# Reading a nanobody interface on an archaeal DUF211 domain, mutation by mutation

Asp29 is the residue to find first. It carries a negative charge at the end of a target helix, just before the loop Val30 to Thr33, and beyond that loop runs a strand, Asp34 to Leu38. The target is a DUF211 domain-containing protein from Archaea, and the binder is a nanobody that lies across the helix, the loop and the strand. Every structure and every binding outcome below was computed by a model; none was measured.

Target sequence: MAKILKIVLDILKPSEKLSSSDLVSMLVDVKGTDIVDLKVDEVDKKVETVSVVIEGSDLDLQKIQDVIAKSGASLHSIDQIKAKGNQENV

Starting nanobody sequence: QVQLQESGGGLVQAGGSLRLSCAASGSGFRIVAAGWYRQAPGKQRELVAHSNSLGTTDYADSVKGRFTISRDNAKNTVYLQMNSLKPEDTAVYYCNAALLSPSFTARAYWGQGTQVTVSS

Predicted complex (target, then binder):
């Protein structure tokens, strides 16, 4: 079946209750994830908007969404998904 | 650039102990999650011990009570203390660790493995 290699997320996170380091650390620990890169786009007193790029060989989108929800952050949008078919190998 | 180097493997008698180390090379990065896996000849690689990003540990049933995973953040090193070793513990042991940069990039790495052989 197709494998998800990269996803780009727009996430709203609480500024004080959830650090960017913790969110990145929770996401990189998801099986099939190789790289998580988080960029803070906007900071408000209570909320931060962050862009998160996740790369891997077989990303588990459902688990990634579950981790975001359990962390107390909100997934605003999925801005990019890159996948490969079974016949496309590098 | 960044590499994980396992050490501490070797030959040990049954009932003995070994301490495996997994050191991350590269300044400015820190381990945020790590695990030990093992693979015996003809078998699939299996999880032995894992320490997640929150510090929660998890162990394979076959090693519970005998093995302990720990981290030394100052040395950027993950350890596996292996006590009461059995011949069934004979395998190549691999470190898997996620390292976080100051710019909020985290990446998972694998070591090249270290052999543990337990003689009866």
């Amino acid at each position: 079946m197709a494998k998800i290699l990269k996803i780009v997320l727009d996430i709203l996170k609480p500024s004080e209750k959830l650090s960017s380091s913790d969110l990145v650390s929770m996401l990189v620990d998801v099986k099939g994830t190789d790289i998580v890169d988080l960029k803070v786009d906007e900071v408000d007193k209570k909320v931060e908007t962050v862009s998160v790029v996740i790369e891997g060989s077989d990303l588990d989108l459902q688990k990634i969404q579950d981790v975001i929800a359990k962390s107390g952050a909100s997934l605003h949008s999925i801005d990019q998904i890159k996948a490969k078919g079974n016949q496309e190998n590098v | 650039q960044v590499q994980l180097q396992e050490s501490g493997g070797g030959l040990v008698q049954a009932g003995g102990s070994l301490r495996l180390s997994c050191a991350a090379s590269g300044s400015g990065f820190r381990i945020v999650a790590a695990g030990w896996y093992r693979q015996a000849p003809g078998k699939q690689r299996e999880l032995v011990a894992h320490s997640n990003s929150l510090g929660t540990t998890d162990y394979a049933d076959s090693v519970k009570g005998r093995f302990t995973i720990s981290r030394d953040n100052a040395k950027n090193t993950v350890y596996l203390q292996m006590n009461s070793l059995k011949p069934e513990d004979t395998a190549v042991y691999y470190c898997n660790a996620a390292l976080l940069s100051p710019s909020f990039t985290a990446r998972a790495y694998w070591g090249q493995g270290t052999q543990v052989t337990v003689s009866s």

Numbering runs sequentially along each chain as shown, not by an antibody scheme. In the starting model, the nanobody's CDR1 and CDR2 sat over the helix: Val32 and Ser53 touched target Ser25, Ala33 lay against Asp29, and His50 hydrogen-bonded to Asp29. CDR3 covered the rest. Its residues 104, 106 and 108 paired backbone to backbone with target Leu38, Val36 and Asp34, while Ala98 and Leu100 faced the helix.

## 1. Ala106Leu

Ala106 sits mid-CDR3. Its small side chain touched target Val28, and its backbone hydrogen-bonded with the backbone of Val36. Leucine is also nonpolar, but considerably larger.

Predicted affinity fell by a large margin, so the current lead was still the starting design. The model found no placement it could trust, so there are no new contacts to read. A likely reason is that the space beside Val28 is too small for leucine.

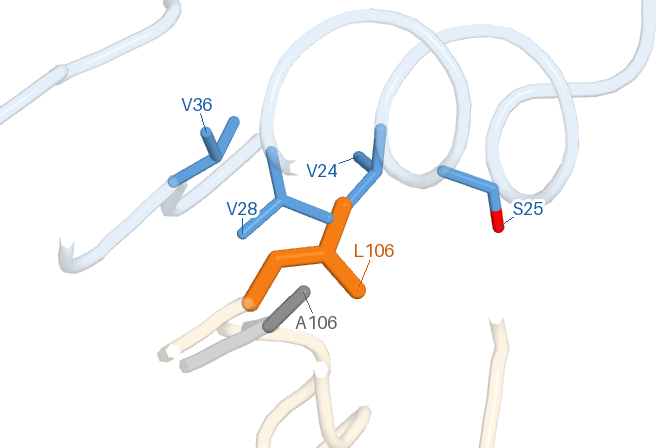
Ala106Leu laid onto the earlier design's pose, with the old side chain gray, the new one orange and target residues Val24, Ser25, Val28 and Val36 blue. Throughout, dashed lines are the polar contacts of just the one model drawn; only those that persist from model to model count as bonds in the text.

## 2. Ala106Tyr

The same alanine, with the same contacts to Val28 and Val36, was replaced by tyrosine, which is bulky and aromatic with a polar hydroxyl.

This mutation is expected to reduce affinity, and the current lead did not change. Again the modelled complex was too uncertain to give contacts. Size is the simplest explanation, since tyrosine, like leucine, is much larger than alanine.

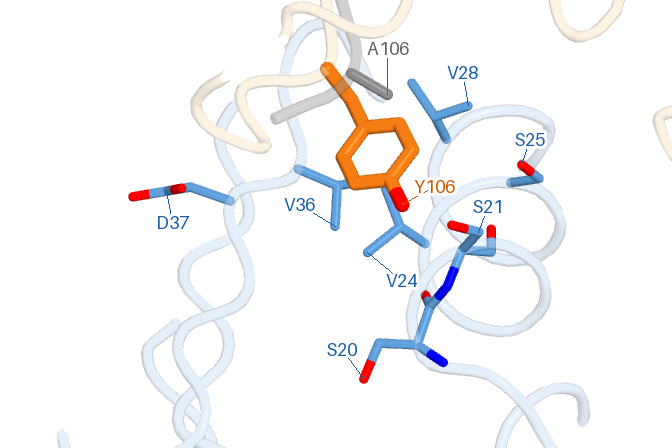
Ala106Tyr laid onto the earlier design's pose, near target residues Ser20, Ser21, Val24, Ser25, Val28, Val36 and Asp37.

## 3. Phe104Asp

Phe104, also in CDR3, covered target Ser20 and Leu38 with its ring, and its backbone hydrogen-bonded with that of Leu38. Aspartate is smaller and negatively charged.

The variant scored below the current lead in the model and was dropped. No reliable pose emerged. Probably a charged group is a poor partner for the greasy side chain of Leu38.

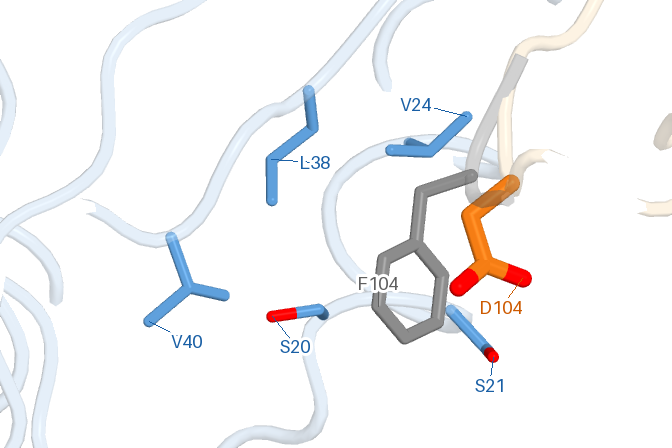
Phe104Asp laid onto the earlier design's pose, near target residues Ser20, Ser21, Val24, Leu38 and Val40.

## 4. Ser53Pro

Ser53, in CDR2, rested against target Ser25 on the helix. Proline removes the hydroxyl and brings a compact, rigid, nonpolar ring.

Here the modelled interaction got much stronger, and Ser53Pro was carried forward in the new current lead. Pro53 kept Ser25 and also reached Asp29. The added contact, perhaps helped by proline's rigidity, may account for the gain.

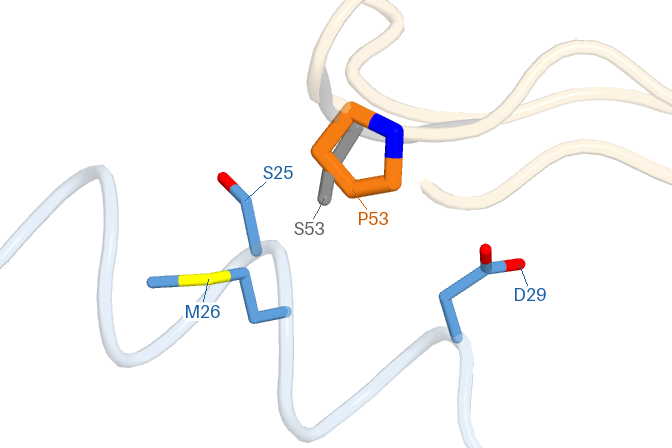
Ser53Pro in close-up, with target residues Ser25, Met26 and Asp29.

## 5. Pro53Ile + Phe104Tyr

Two mutations came together. Pro53 touched target Ser25 and Asp29; Phe104 touched Ser20 and Leu38 and held its backbone pairing with Leu38. Isoleucine is nonpolar but more flexible than proline, and tyrosine is phenylalanine plus a hydroxyl.

The pair was computed to be strongly unfavorable, so Pro53 and Phe104 both stayed. Ile53 kept Ser25 but lost Asp29, whereas Tyr104 kept its old contacts and added Ser21. The lost Asp29 contact fits the drop, but the trial cannot say which mutation was responsible.

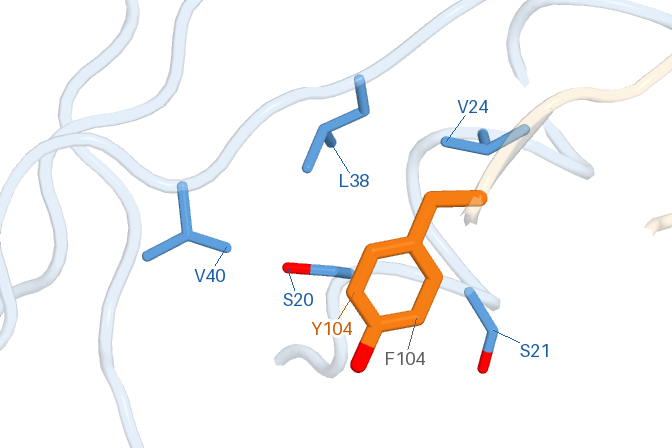
The Phe104Tyr half of the pair, with target residues Ser20, Ser21, Val24, Leu38 and Val40.

## 6. Ala108Lys

Ala108, near the end of CDR3, contributed only a backbone hydrogen bond with the backbone of target Asp34. Lysine adds a long, flexible chain with a positive charge at its tip.

Predicted affinity rose sharply, and Ala108Lys joined Ser53Pro in the current lead. The backbone pairing with Asp34 survived. The new side chain hydrogen-bonded to the backbone of Val28, Val30 and Thr33 and lay along Val28 and Thr33. Lysine's length and polar tip plausibly let it use a loop that alanine could not reach.

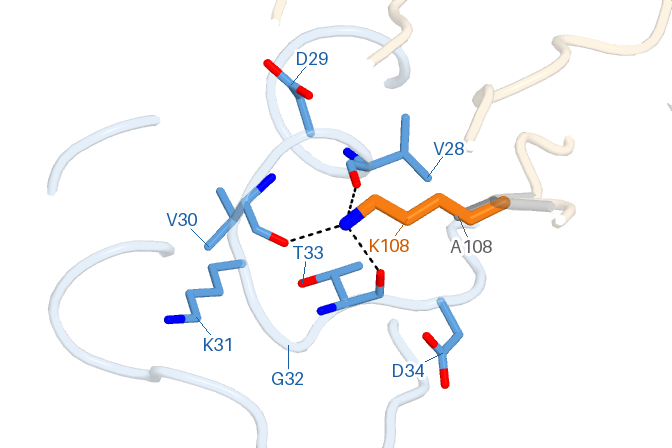
Ala108Lys in close-up, with target residues Val28, Asp29, Val30, Lys31, Gly32, Thr33 and Asp34.

## 7. Ala98Trp

Ala98, at the start of CDR3, made one small contact, with target Val28. Tryptophan is the largest side chain available.

The modelled interaction became far weaker, and Ala98 was retained. Trp98 did gain contacts, touching Thr33 and Asp34 as well as Val28. Elsewhere, however, Ala33 and His50 both let go of Asp29, and Ala106 lost Val28. The bulk of tryptophan probably pushed its neighbors out of place.

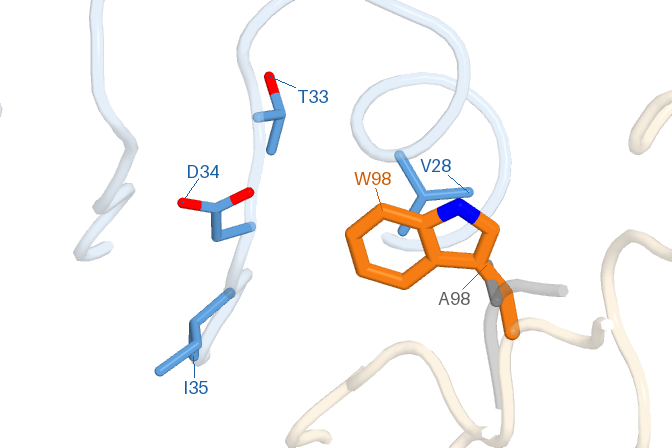
Ala98Trp in close-up, with target residues Val28, Thr33, Asp34 and Ile35.

## 8. Phe104Trp

In the current lead, Phe104 touched target Ser20, Ser21 and Leu38, with its backbone still paired to Leu38. Tryptophan keeps the aromatic character and adds surface.

Predicted affinity was essentially unchanged, so phenylalanine stayed. Trp104 kept every contact and added Val40. Why the extra contact brought no gain is not evident from the model.

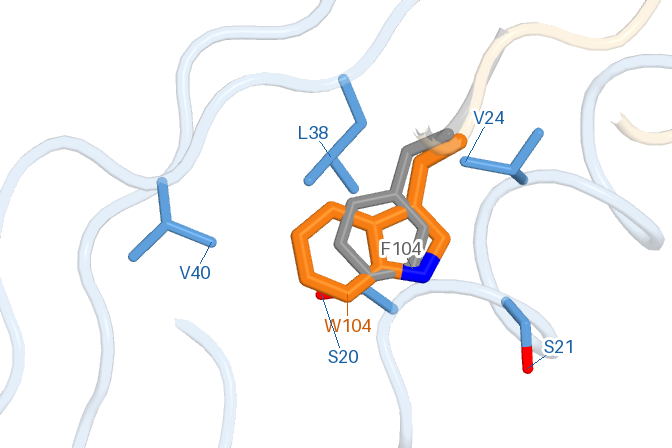
Phe104Trp in close-up, with target residues Ser20, Ser21, Val24, Leu38 and Val40.

## 9. Leu100Pro

Leu100, in CDR3, lay against Ser21 and Val24 on the target helix. Proline is shorter and far more restrictive of the backbone.

This one is expected to reduce affinity, and Leu100 was kept. Pro100 held no lasting contact with the target. Ala98 also lost Val28, Phe104 lost Ser21, and Lys108 exchanged Thr33 for Asp29. Losing leucine's nonpolar reach toward Val24 is a likely part of the cost.

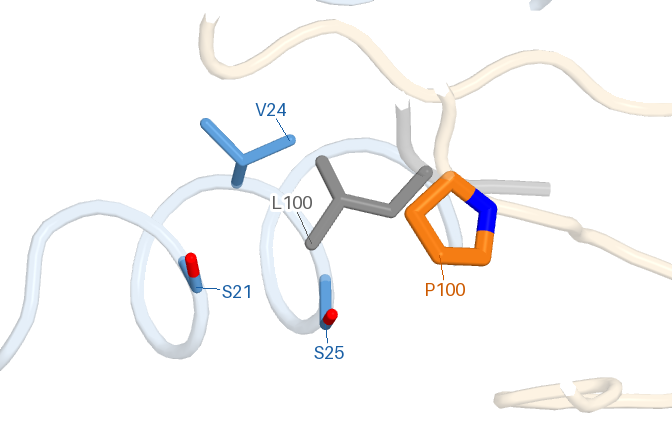
Leu100Pro in close-up, with target residues Ser21, Val24 and Ser25.

## 10. Ala98Val

Ala98, still touching target Val28, was changed to valine, a much gentler increase in size than tryptophan.

The mutation was nonetheless computed to be highly unfavorable, and alanine remained. Val98 kept Val28, but Ala33 lost its contact with Asp29. As with tryptophan, the likely problem is room: even modest extra bulk seems to disturb the neighboring fit.

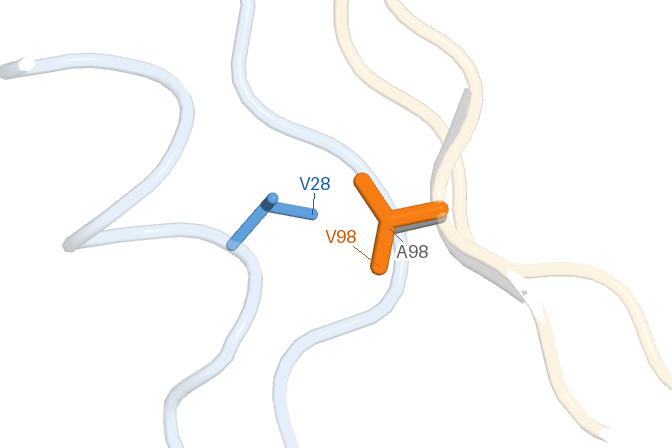
Ala98Val in close-up, with target residue Val28.

## 11. His50Asp

His50, in CDR2, hydrogen-bonded to target Asp29. Aspartate is smaller and carries a negative charge.

The variant scored below the current lead in the model, so His50 stayed. The hydrogen bond was gone, leaving two negative charges close together. Ala33 also lost Asp29, and Phe104 lost Ser21. Repulsion between like charges is the probable cause.

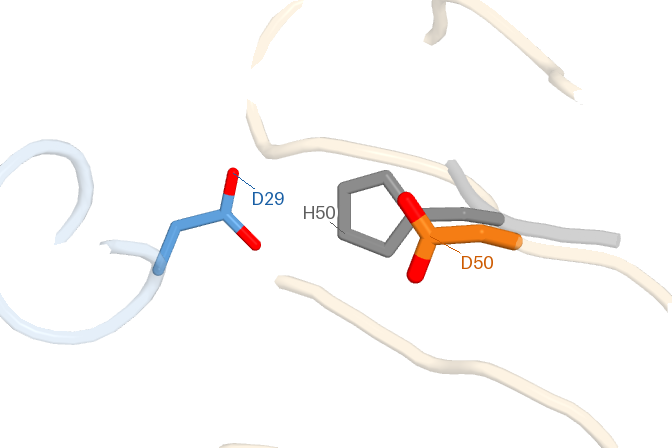
His50Asp in close-up, with target residue Asp29.

## 12. Ala106His

Position 106 came up again, with alanine still touching target Val28 and its backbone paired with Val36. Histidine is larger and polar, with an aromatic ring.

Predicted affinity fell steeply, and the current lead kept Ala106. Once more the model could not settle on a dependable pose. Leucine, tyrosine and histidine differ in polarity but all exceed alanine in size, which points to a shortage of space.

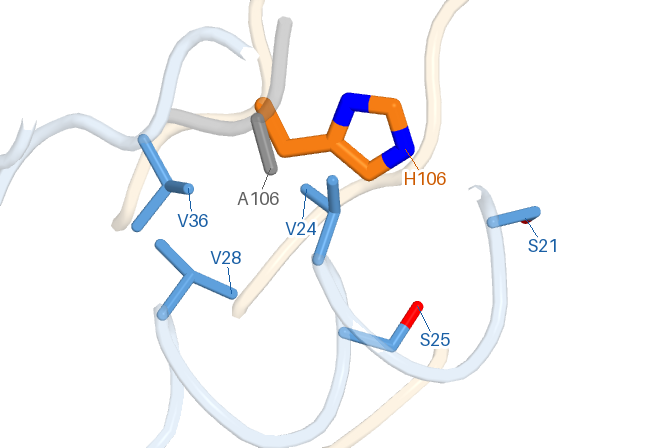
Ala106His laid onto the earlier design's pose, near target residues Ser21, Val24, Ser25, Val28 and Val36.

## 13. Thr105Leu + Arg107Ile

Two neighboring CDR3 residues changed at once. Thr105 hydrogen-bonded to target Asp37, and Arg107 lay against Ile35. Both replacements are nonpolar.

Together they are expected to enhance affinity, a plain gain, and both entered the current lead alongside Ser53Pro and Ala108Lys. Leu105 still touched Asp37, without the hydrogen bond, and Ile107 still covered Ile35. A nonpolar side chain suits Ile35, which may have helped, but the two contributions cannot be separated.

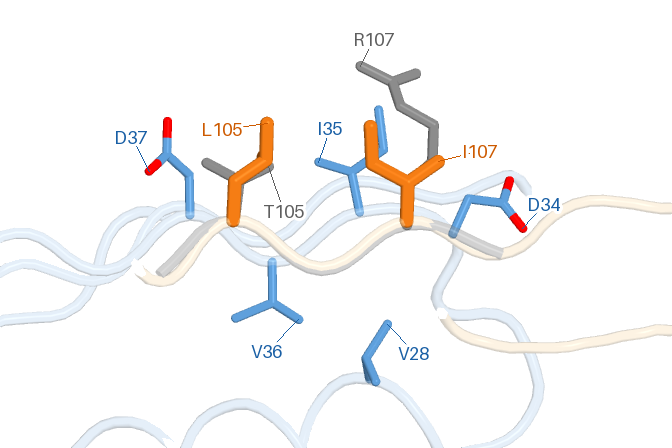
Thr105Leu + Arg107Ile in close-up, with target residues Val28, Asp34, Ile35, Val36 and Asp37.

## 14. Leu105Val

Leu105 rested against target Asp37. Valine is also nonpolar, but shorter.

The model saw practically no difference, and leucine was kept. Val105 made the same contact with Asp37, so the exact size of a nonpolar residue here seems to matter little.

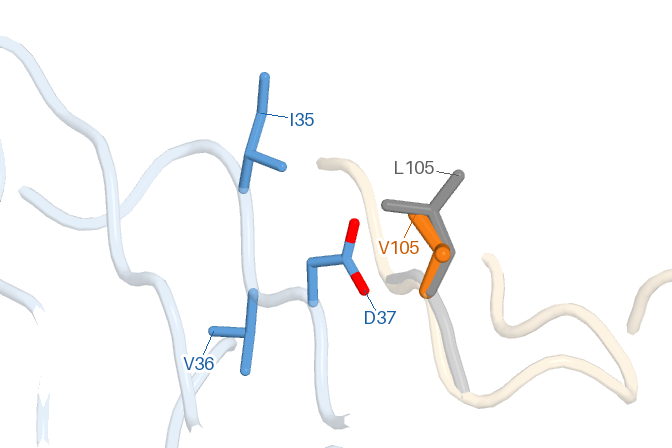
Leu105Val in close-up, with target residues Ile35, Val36 and Asp37.

## 15. Phe104Leu

Phe104 still covered target Ser20, Ser21 and Leu38, its backbone paired with Leu38. Leucine is nonpolar too, but has no aromatic ring.

Predicted affinity held level, and Phe104 stayed in the current lead. Leu104 reproduced every listed contact, which suggests that nonpolar surface counts for more here than aromaticity.

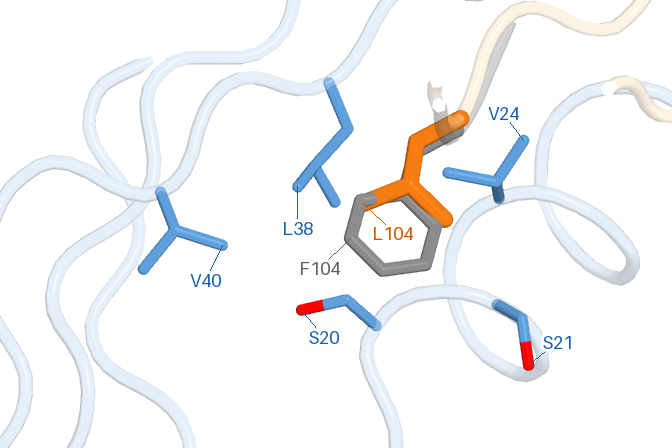
Phe104Leu in close-up, with target residues Ser20, Ser21, Val24, Leu38 and Val40.

## 16. Arg30Tyr

Arg30, in CDR1, only grazed target Ser21 at the edge of the interface. Tyrosine gives up the positive charge for an aromatic ring.

The two versions came out about even, so Arg30 stayed. Tyr30 made the same marginal contact, and a residue touching so little has little to change.

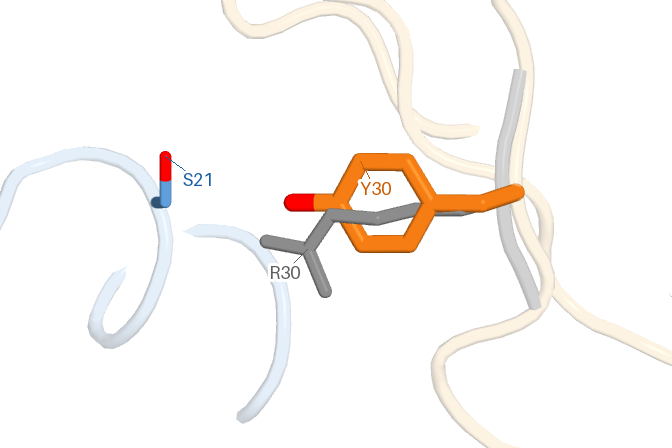
Arg30Tyr in close-up, with target residue Ser21.

## The overall best design

The best design was the one reached in trial 13, carrying Ser53Pro, Ala108Lys, Thr105Leu and Arg107Ile. It is predicted to bind far better than the starting nanobody, and its modelled interface is confident.

Final nanobody sequence: QVQLQESGGGLVQAGGSLRLSCAASGSGFRIVAAGWYRQAPGKQRELVAHSNPLGTTDYADSVKGRFTISRDNAKNTVYLQMNSLKPEDTAVYYCNAALLSPSFLAIKYWGQGTQVTVSS

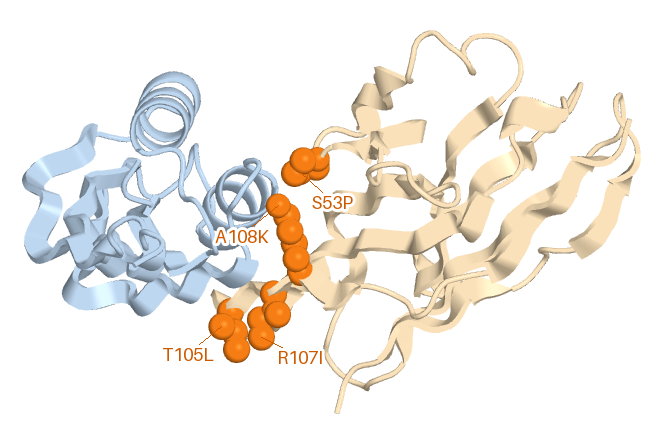
The whole final complex, with the target pale blue, the nanobody pale orange and the side chains that differ from the start shown as orange spheres.

## What this target wants from a binder

The predictions favor a close fit around Val28 and Asp29. Keep alanine at binder positions 98 and 106, since every larger residue tried there was predicted to weaken binding. Near Asp29, keep His50 and avoid a negative charge. Proline at 53 did better than serine; isoleucine there was tested only alongside another mutation, so its own effect is uncertain.

Over the loop, the predictions favor a long, positively charged side chain at 108, where lysine can reach the backbone of Val28, Val30 and Thr33. Against the helix, keep leucine at 100 rather than proline.

Along the strand, position 104 needs nonpolar surface for Leu38: phenylalanine, tryptophan and leucine came out alike, while aspartate did worse. Nonpolar residues at 105 and 107 are favored as a pair, with leucine and valine interchangeable at 105. Position 30 appears to matter little, at least between arginine and tyrosine.